Q: The target is large ribosomal subunit protein bL9 from Pseudomonadota: MQVILLERIGRLGQMGDLVNVKDGFARNYLLPQGKALRATEANRKRFESERAQLEARDLELKSEAEGVAGKLDGESFVVIRQAGDNGQLYGSVSTRDIAAAVTEGGFSVERRQVLLDRPIKALGLHEVRISLHGEVEPVVVVNVARSAEEATRQARGEDVTKTLTEEEEDAEEARIAAEKLFEEGPTPEEGEVEEDGEAAAETDAGEDAAS

The starting design is a 94-residue minibinder: SAEERLRRRIRRVESPEAIDRLAEEVEEHRSEAVGREIARAFERLAEEAEDVDEANERFEEFVTLLMVVYGDEESDLLDELVELWQARVRELRQ

The two are predicted to dock like this:
């Protein structure tokens, strides 16, 4: 059966394309859902006369999606999961879990809009695309952590999979770097000097989270 | 073989997007056995769909891949996908 597409259909084609499809696909899916018309001469003429209206409706939908994307892009959403010491989840985070977290965060998103090749299986910050429209795909951050407190630490840039010793070493390096920067009085009891990691911050410490 | 590796990768597909990435390899190693693995992958992913909209999206991705790769061949494969999709939609509407 030859049909005229009324919208983009995956790999099949774009709006206005004439394509051959299986009758079962057309009769059970494309035609009843208004995604295509039978490729009759009358329907070709009808499609061309309605083309501007169809394009205007798609532009409206795209514009609405862009408005939501402007607010959604870059937003962070926390997902709490159990994980081992190496940061591997005992289970996973699926599109359903992400859609639920984003929806709880105030953005109505369905699981099919979450673009994820495979479930997330590790702690950390994960960039995930959300399809709001065929041309509108904002990126959100899914913050997978063992607790809300750990999520807060991850949002600041801390690596929650480090051992306590590693964390202690990184903190000590940052403190020492801050002290060198200020060359403040030798009194260790003064606490941290102003820890401004300004001009002399050659520590690897971008990371100067102590500041 | 390359075809065998492709069939194993298809058996491990966990999302509609993952099958789309295999499209070029499917074209290169086009066979009845590969096509049947794609149908089984669709059946598995359709069973995971939680509503009709989700089932429709998964059906659309798989059927369009098969139509592009296998063309107008009178393949029972495309008819099988339609039947699998219809059965899943009926289950979800109960």
């Amino acid at each position: 059966m030859q049909v005229i597409l009324l919208e983009r259909i995956g790999r099949l084609g774009q709006m206005g394309d004439l394509v051959n499809v299986k009758d079962g696909f057309a009769r059970n899916y494309l035609l009843p859902q208004g995604k295509a018309l039978r490729a009759t001469e009358a329907n070709r003429k009808r499609f061309e006369s309605e083309r501007a209206q169809l394009e205007a409706r798609d532009l409206e939908l795209k514009s609405e999606a862009e408005g939501v994307a402007g607010k959604l892009d870059g937003e962070s959403f926390v997902v709490i999961r159990q994980a081992g010491d190496n940061g591997q989840l005992y289970g996973s985070v699926s599109t359903r879990d992400i859609a639920a977290a984003v929806t709880e965060g105030g953005f109505s998103v369905e699981r099919r809009q979450v673009l994820l090749d495979r479930p997330i299986k590790a702690l950390g910050l994960h960039e995930v695309r959300i399809s709001l429209h065929g041309e509108v795909e904002p990126v959100v951050v899914v913050n997978v952590a063992r607790s809300a407190e750990e999520a807060t630490r991850q949002a600041r840039g801390e690596d929650v999979t480090k051992t306590l010793t590693e964390e202690e070493e990184d903190a000590e390096e940052a403190r020492i770097a801050a002290e060198k920067l200020f060359e403040e009085g030798p009194t260790p009891e003064e606490g941290e000097v102003e820890e401004d990691g300004e001009a002399a911050a050659e520590t690897d410490a971008g990371e100067d989270a102590a500041s | 073989s390359a075809e065998e590796r492709l069939r194993r990768r298809i058996r491990r597909v966990e999302s509609p997007e993952a099958i789309d990435r295999l499209a070029e390899e499917v074209e290169e190693h086009r066979s009845e056995a590969v096509g049947r693995e794609i149908a089984r992958a669709f059946e598995r992913l359709a069973e995971e769909a939680e509503d009709v909209d989700e089932a429709n999206e998964r059906f659309e991705e798989f059927v369009t891949l098969l139509m592009v790769v296998y063309g107008d061949e009178e393949s029972d494969l495309l008819d099988e996908l339609v039947e699998l999709w219809q059965a899943r939609v009926r289950e979800l509407r109960q």

Where do they meet?

A: The binder covers a largely hydrophobic target patch of Ile9, Leu12, Val21, Phe25 and Tyr29, bordered by Arg11, Lys22 and Lys35. It also reaches a second target region around Arg96, Arg111, Arg112 and Asp117. All structures and effects on binding here are computed, with nothing measured in the laboratory. Each mutant is compared with the reference, meaning the best design so far.

Q: What does changing the binder's glutamate 60 to alanine do?

A: Glu60, in helix 4, lies against the target's Ile9 and Tyr29, with a hydrogen bond to Tyr29 and a salt bridge to Lys35. The modelled interface deteriorates with alanine. The mutant cannot be placed reliably, so its contacts are unknown, but a methyl group may be too small to cover this surface.

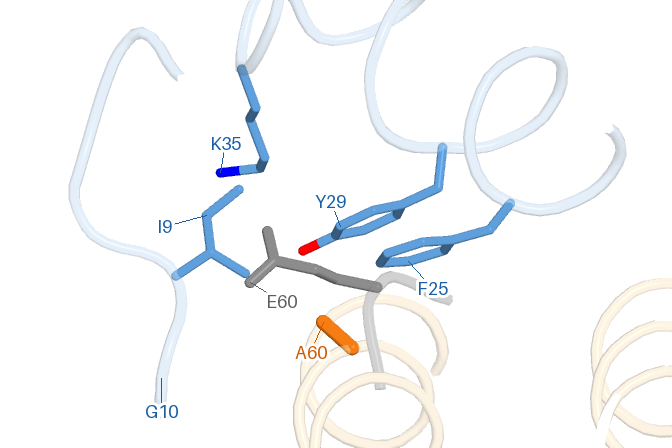
Glutamate 60 to alanine, with the old side chain in gray, the new one in orange and target residues, including Ile9, Tyr29 and Lys35, in blue. These views use one predicted model apiece and draw its polar contacts as dashes; some don't hold up in repeat predictions, and the text doesn't count them.

Q: And glutamate 14 to leucine?

A: This loop residue only grazes the target's Asp117, Arg118 and Pro119. With leucine, the modelled interface deteriorates sharply, and no dependable binding arrangement emerges. Such light contacts do not explain so large a loss, though a negative charge near Arg118 may matter.

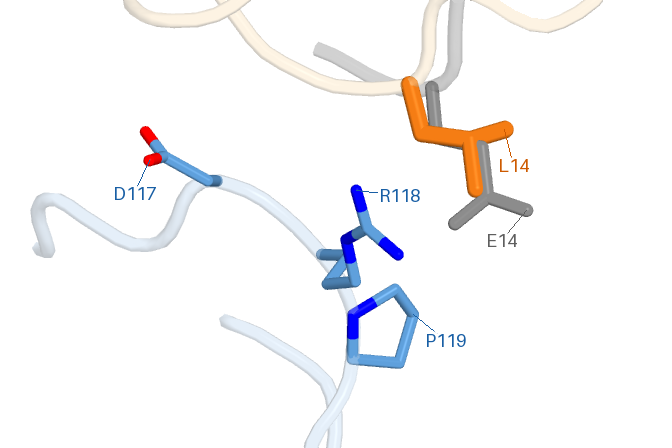
Glutamate 14 to leucine, overlaid on the reference pose beside target Asp117, Arg118 and Pro119.

Q: What about glutamate 74 to alanine?

A: Glu74 sits in a loop and has no lasting contact with the target. The modelled interface is essentially unchanged. Alanine makes no lasting contact either, which probably explains the indifference, and the starting design remains the reference.

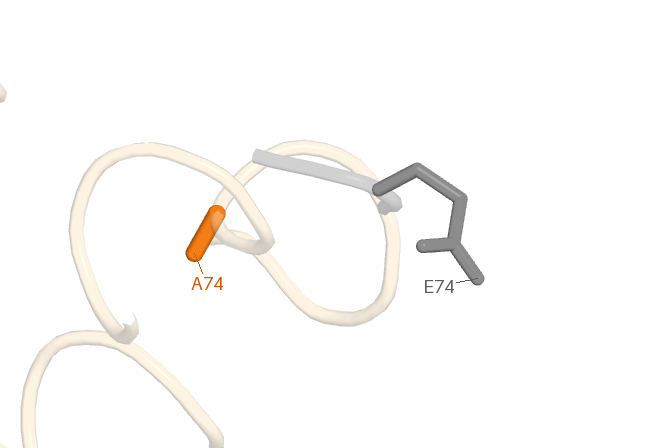
Glutamate 74 to alanine, with the old binder overlaid on the new pose and no target residue near enough to draw.

Q: How does glutamate 17 to tyrosine fare?

A: Glu17, in helix 2, just brushes the target loop of Leu115, Leu116 and Asp117. The modelled interface improves greatly, and this mutant becomes the reference. Tyr17 rests against all three residues, while the binder's Ser15 gains a hydrogen bond to the backbone of target Leu116. The ring probably gives the leucines a broad nonpolar partner, and removing a negative charge near Asp117 may also help.

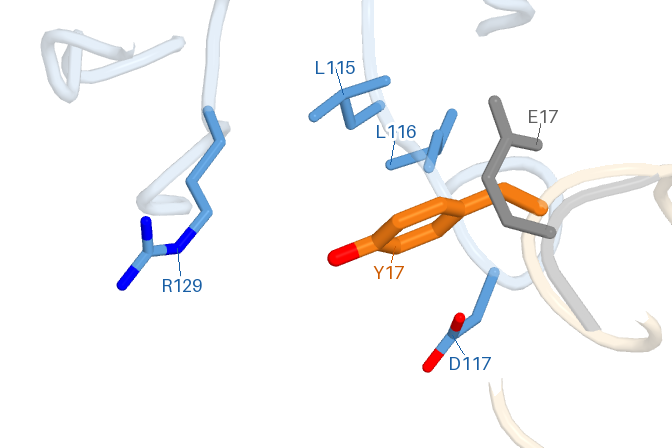
Glutamate 17 to tyrosine beside target Leu115, Leu116 and Asp117.

Q: What happens on changing that tyrosine 17 to glycine?

A: The tyrosine spans the target's Leu115, Leu116 and Asp117. Without it, the modelled interface deteriorates. Gly17 keeps only a faint contact with Asp117, suggesting that being uncharged is not enough here. Glycine may also make the helix less stable.

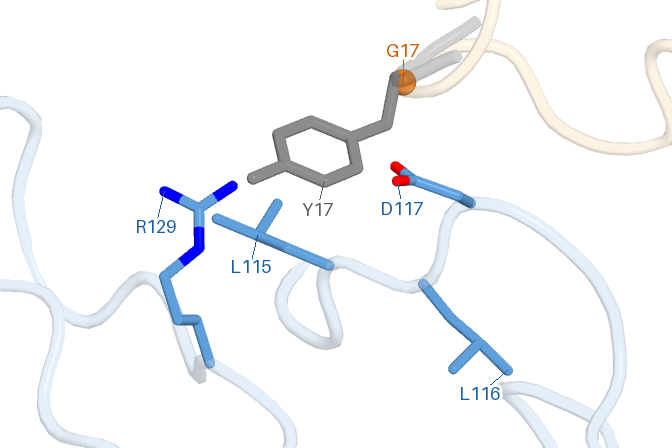
Tyrosine 17 to glycine near target Leu115, Leu116 and Asp117.

Q: And glutamate 57 to glutamine?

A: From helix 4, Glu57 forms a salt bridge with target Arg111 and leans on Arg112. The modelled interface holds steady, so the substitution is not kept. Gln57 hydrogen-bonds to the Arg112 backbone, and the binder's Glu48 and Glu50 pair with Arg111, plausibly making up for the missing charge.

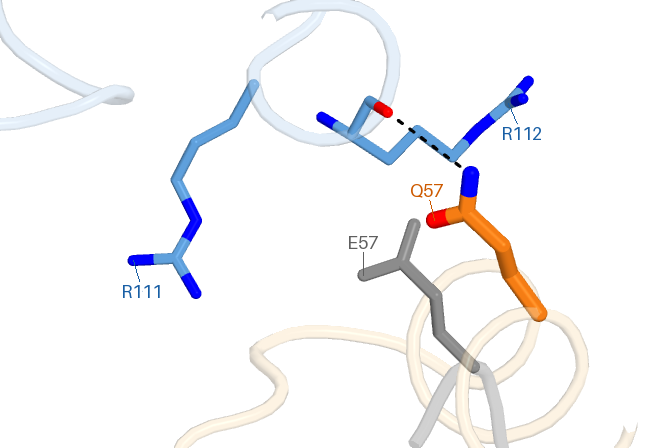
Glutamate 57 to glutamine beside target Arg111 and Arg112.

Q: What comes of methionine 67 to glutamine?

A: Met67, also in helix 4, sits against the target's Leu12, Val21 and Phe25. Here the modelled interface improves, and Gln67 joins Tyr17 in the reference. Glutamine still touches Val21 and Phe25 and adds a hydrogen bond to the backbone of target Lys22. The backbone of binder Glu73 also bonds to that lysine. Glutamine is close to methionine in length, so it probably fills similar space while its amide satisfies a polar group at the edge of the patch.

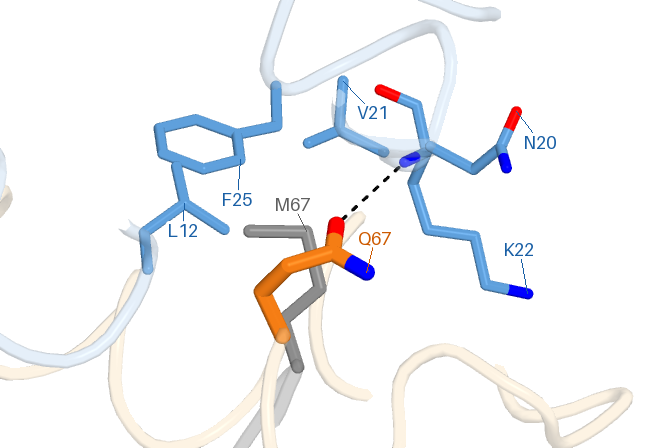
Methionine 67 to glutamine among target Leu12, Val21, Lys22 and Phe25.

Q: What does serine 75 to tryptophan do?

A: Ser75 is a loop residue that scarcely reaches target Lys22. The substitution leaves the modelled interface much as it was and is set aside. Tryptophan makes the same glancing contact, so its extra bulk seems to find nothing to settle against.

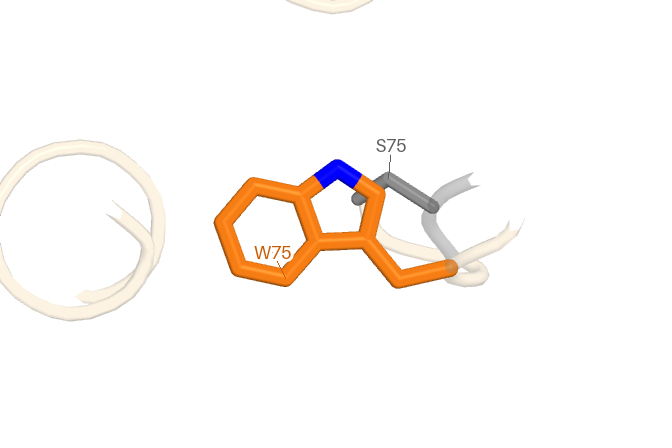
Serine 75 to tryptophan, with no target residue close enough to show.

Q: How about tyrosine 17 to alanine?

A: In the reference, the ring still lies along target Leu115, Leu116 and Asp117. The modelled interface deteriorates in this mutant. Ala17 only skims Leu116 and Asp117. Since alanine suits a helix well, lost packing is a likelier explanation than flexibility for both this result and the one with glycine.

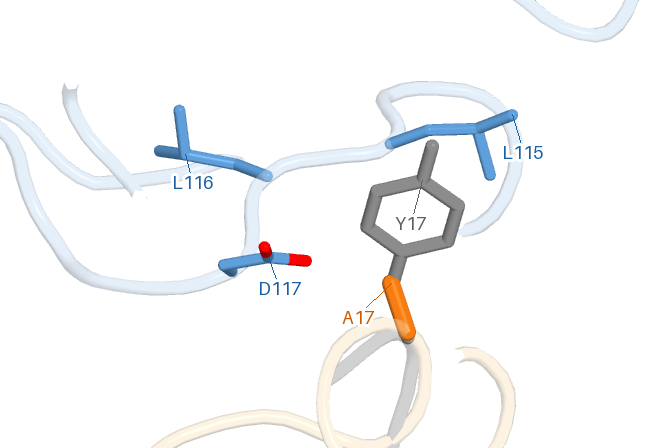
Tyrosine 17 to alanine, with the old binder overlaid on the new pose near target Leu115, Leu116 and Asp117.

Q: And serine 15 to arginine?

A: From its loop, Ser15 touches target Asp117 and hydrogen-bonds to the backbone of both Leu116 and Asp117. Arginine makes the modelled interface deteriorate. It lies against the target's Thr95, Leu116 and Asp117, but both backbone bonds disappear, as do the salt bridges that binder Glu14 makes to target Arg118 and Lys121 in the reference. A small hydroxyl probably allows a close fit between the loops that a long side chain disturbs.

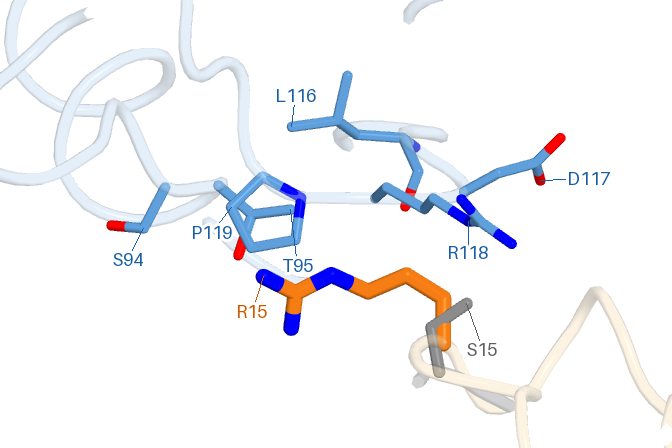
Serine 15 to arginine near target Thr95, Leu116, Asp117 and Arg118.

Q: What follows from glutamine 67 to arginine?

A: Gln67 contacts the target's Val21 and Phe25 and bonds to the Lys22 backbone. The modelled interface deteriorates severely. Arg67 trades those contacts for packing against target Leu12 and a hydrogen bond to the Asn20 backbone. It may be too long for a spot that takes methionine or glutamine, and its charge is probably unwelcome beside a hydrophobic patch with a positive rim.

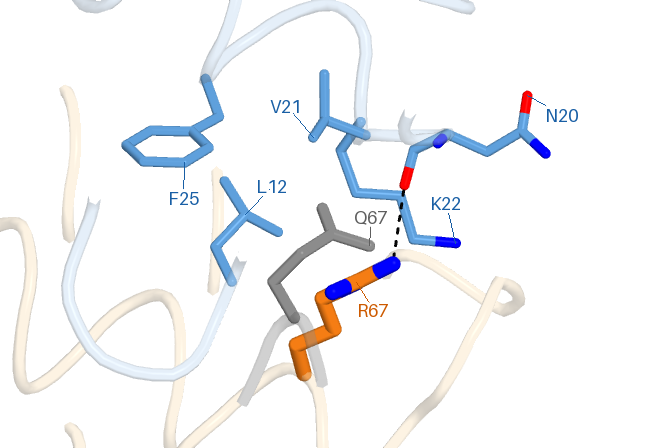
Glutamine 67 to arginine among target Leu12, Asn20, Val21, Lys22 and Phe25.

Q: What about tyrosine 17 to aspartate?

A: This replaces the ring that covers target Leu115, Leu116 and Asp117. Again the modelled interface deteriorates. Asp17 reaches only Leu115, and binder Glu14 loses its salt bridges. Like glutamate, glycine and alanine, aspartate lacks the broad surface that this target loop appears to favor.

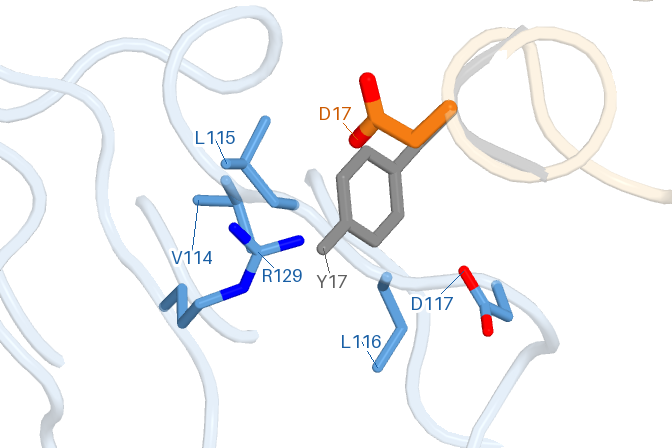
Tyrosine 17 to aspartate beside target Leu115, Leu116, Asp117 and Arg129.

Q: And alanine 23 to threonine?

A: Ala23, in helix 2, touches target Arg11. There is no appreciable change in the modelled interface, and alanine stays. Threonine keeps the contact and adds a hydrogen bond to Arg11, but binder Thr64 loses its own contact with that arginine. The gain may be offset, or the bond may be worth little in competition with water.

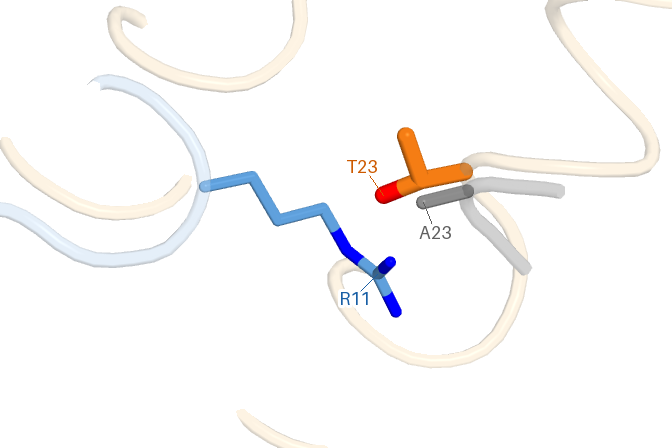
Alanine 23 to threonine next to target Arg11.

Q: How does valine 82 to threonine turn out?

A: Val82, in helix 5, rests on target Asn28. The modelled interface comes out about level, and the reference keeps valine. Threonine meets Asn28 too, presumably because the two side chains have nearly the same branched shape.

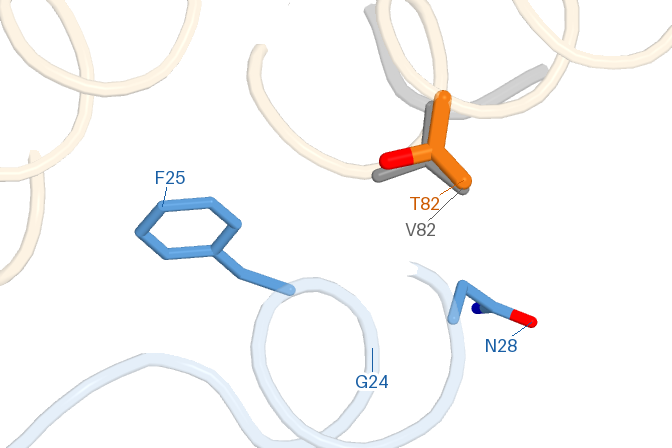
Valine 82 to threonine near target Gly24, Phe25 and Asn28.

Q: What does glutamate 57 to glutamine do now that the reference carries Gln67?

A: Glu57 still pairs with target Arg111 and touches Arg112. Once more the modelled interface hardly changes, so glutamate remains. Gln57 lies against Arg112 and bonds to its backbone, while binder Glu50 picks up Arg111. The nearby acidic residues seem able to stand in for one another.

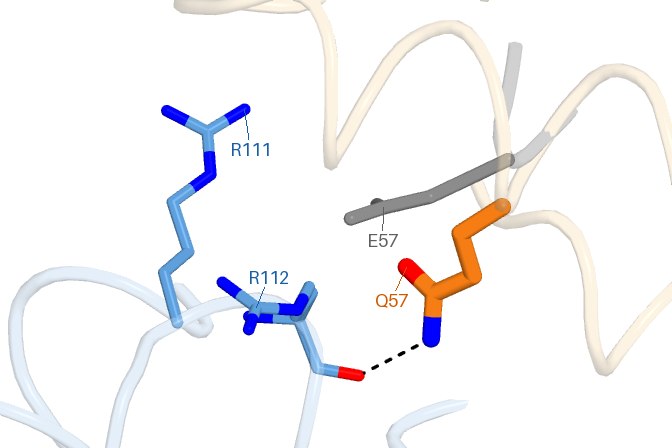
Glutamate 57 to glutamine, shown with target Arg111 and Arg112.

Q: And valine 68 to isoleucine?

A: Val68, in helix 4, lies alongside target Arg11. The modelled interface is neither better nor worse to any clear degree, and the substitution is not carried forward. Isoleucine additionally reaches target Leu12, while binder Thr64 loses contact with Arg11, so the extra carbon may simply redistribute the packing.

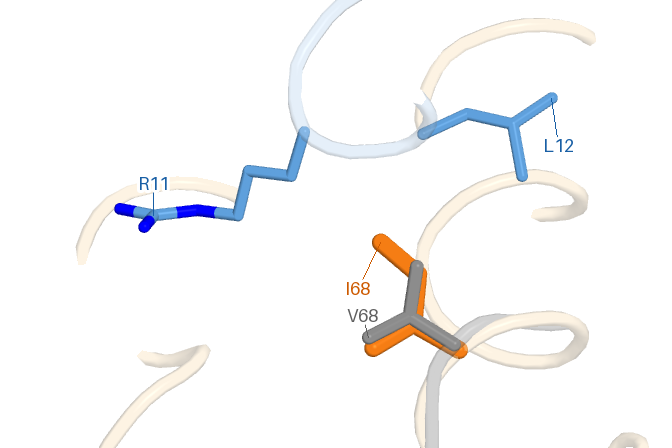
Valine 68 to isoleucine beside target Arg11 and Leu12.

Q: What is the effect of glutamine 86 to glutamate?

A: Gln86, in helix 5, hydrogen-bonds to target Asn28. The modelled interface stays about the same, and the reference stands. Glu86 loses the bond and has only a marginal contact with Asn28, which suggests that this bond contributes little.

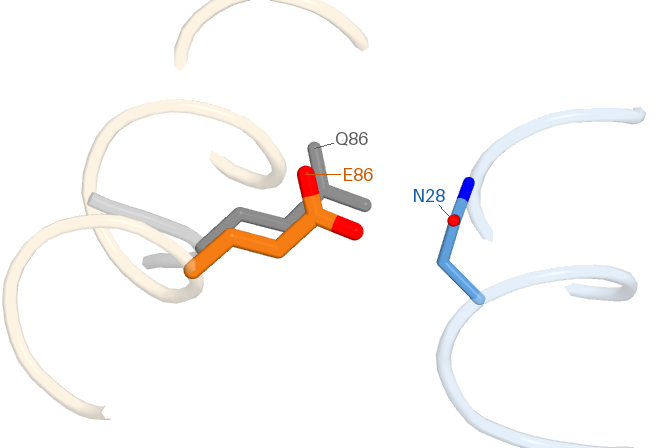
Glutamine 86 to glutamate next to target Asn28.

Q: What about glutamate 60 to tryptophan?

A: Glu60 retains its packing against target Ile9 and Tyr29, its hydrogen bond to Tyr29 and its salt bridge to Lys35. With tryptophan the modelled interface is comparable, so glutamate is kept. Trp60 gives up both polar bonds and lies against the target's Tyr29 and Gln33. Its large ring probably compensates through packing, which alanine cannot offer.

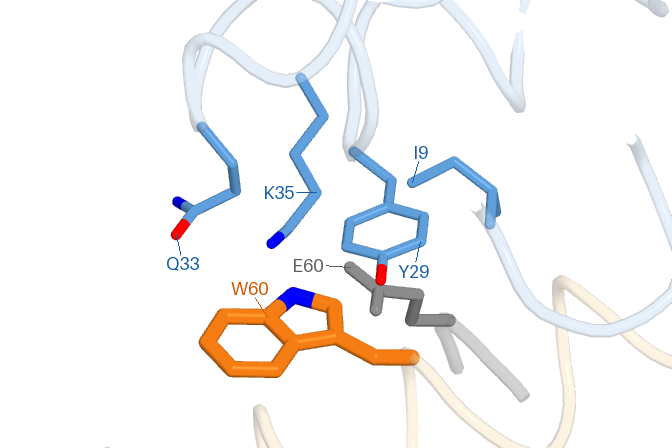
Glutamate 60 to tryptophan among target Ile9, Tyr29, Gln33 and Lys35.

Q: Which design ranks highest overall?

A: It is the one combining glutamate 17 to tyrosine with methionine 67 to glutamine. Its modelled interface is far better than the starting design's and is predicted with confidence.

Its sequence is: SAEERLRRRIRRVESPYAIDRLAEEVEEHRSEAVGREIARAFERLAEEAEDVDEANERFEEFVTLLQVVYGDEESDLLDELVELWQARVRELRQ

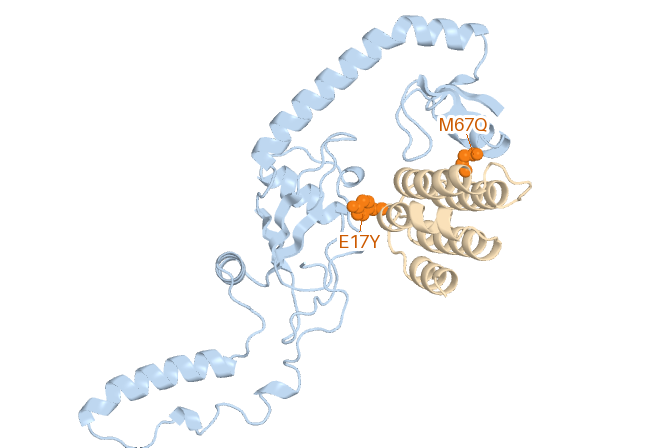
The whole final complex, with the target in pale blue, the binder in pale orange and the binder's Tyr17 and Gln67 as orange spheres.

Q: So what does this target want from a binder?

A: Along the target loop from Leu115 to Lys121, the predictions favor a large ring at binder position 17, though tyrosine is the only aromatic tried. They also favor a small hydrogen-bonding serine at 15, and glutamate at 14, within reach of target Arg118 and Lys121. At the hydrophobic patch, they prefer a neutral side chain at binder position 67 that can both pack and bond to the target backbone, as glutamine does. Position 60 appears to need enough reach to meet target Tyr29, which glutamate and tryptophan both have.

Q: And what should a designer avoid?

A: In the binder, the predictions disfavor small or acidic residues at 17, arginine at 15 or 67, leucine at 14 and alanine at 60. They tolerate the substitutions tried at 23, 57, 68, 74, 75, 82 and 86 without rewarding them. Extra bulk or another hydrogen bond is therefore no guarantee of better predicted binding, and the gains appear where a side chain matches both the shape and the chemistry of the target surface it faces.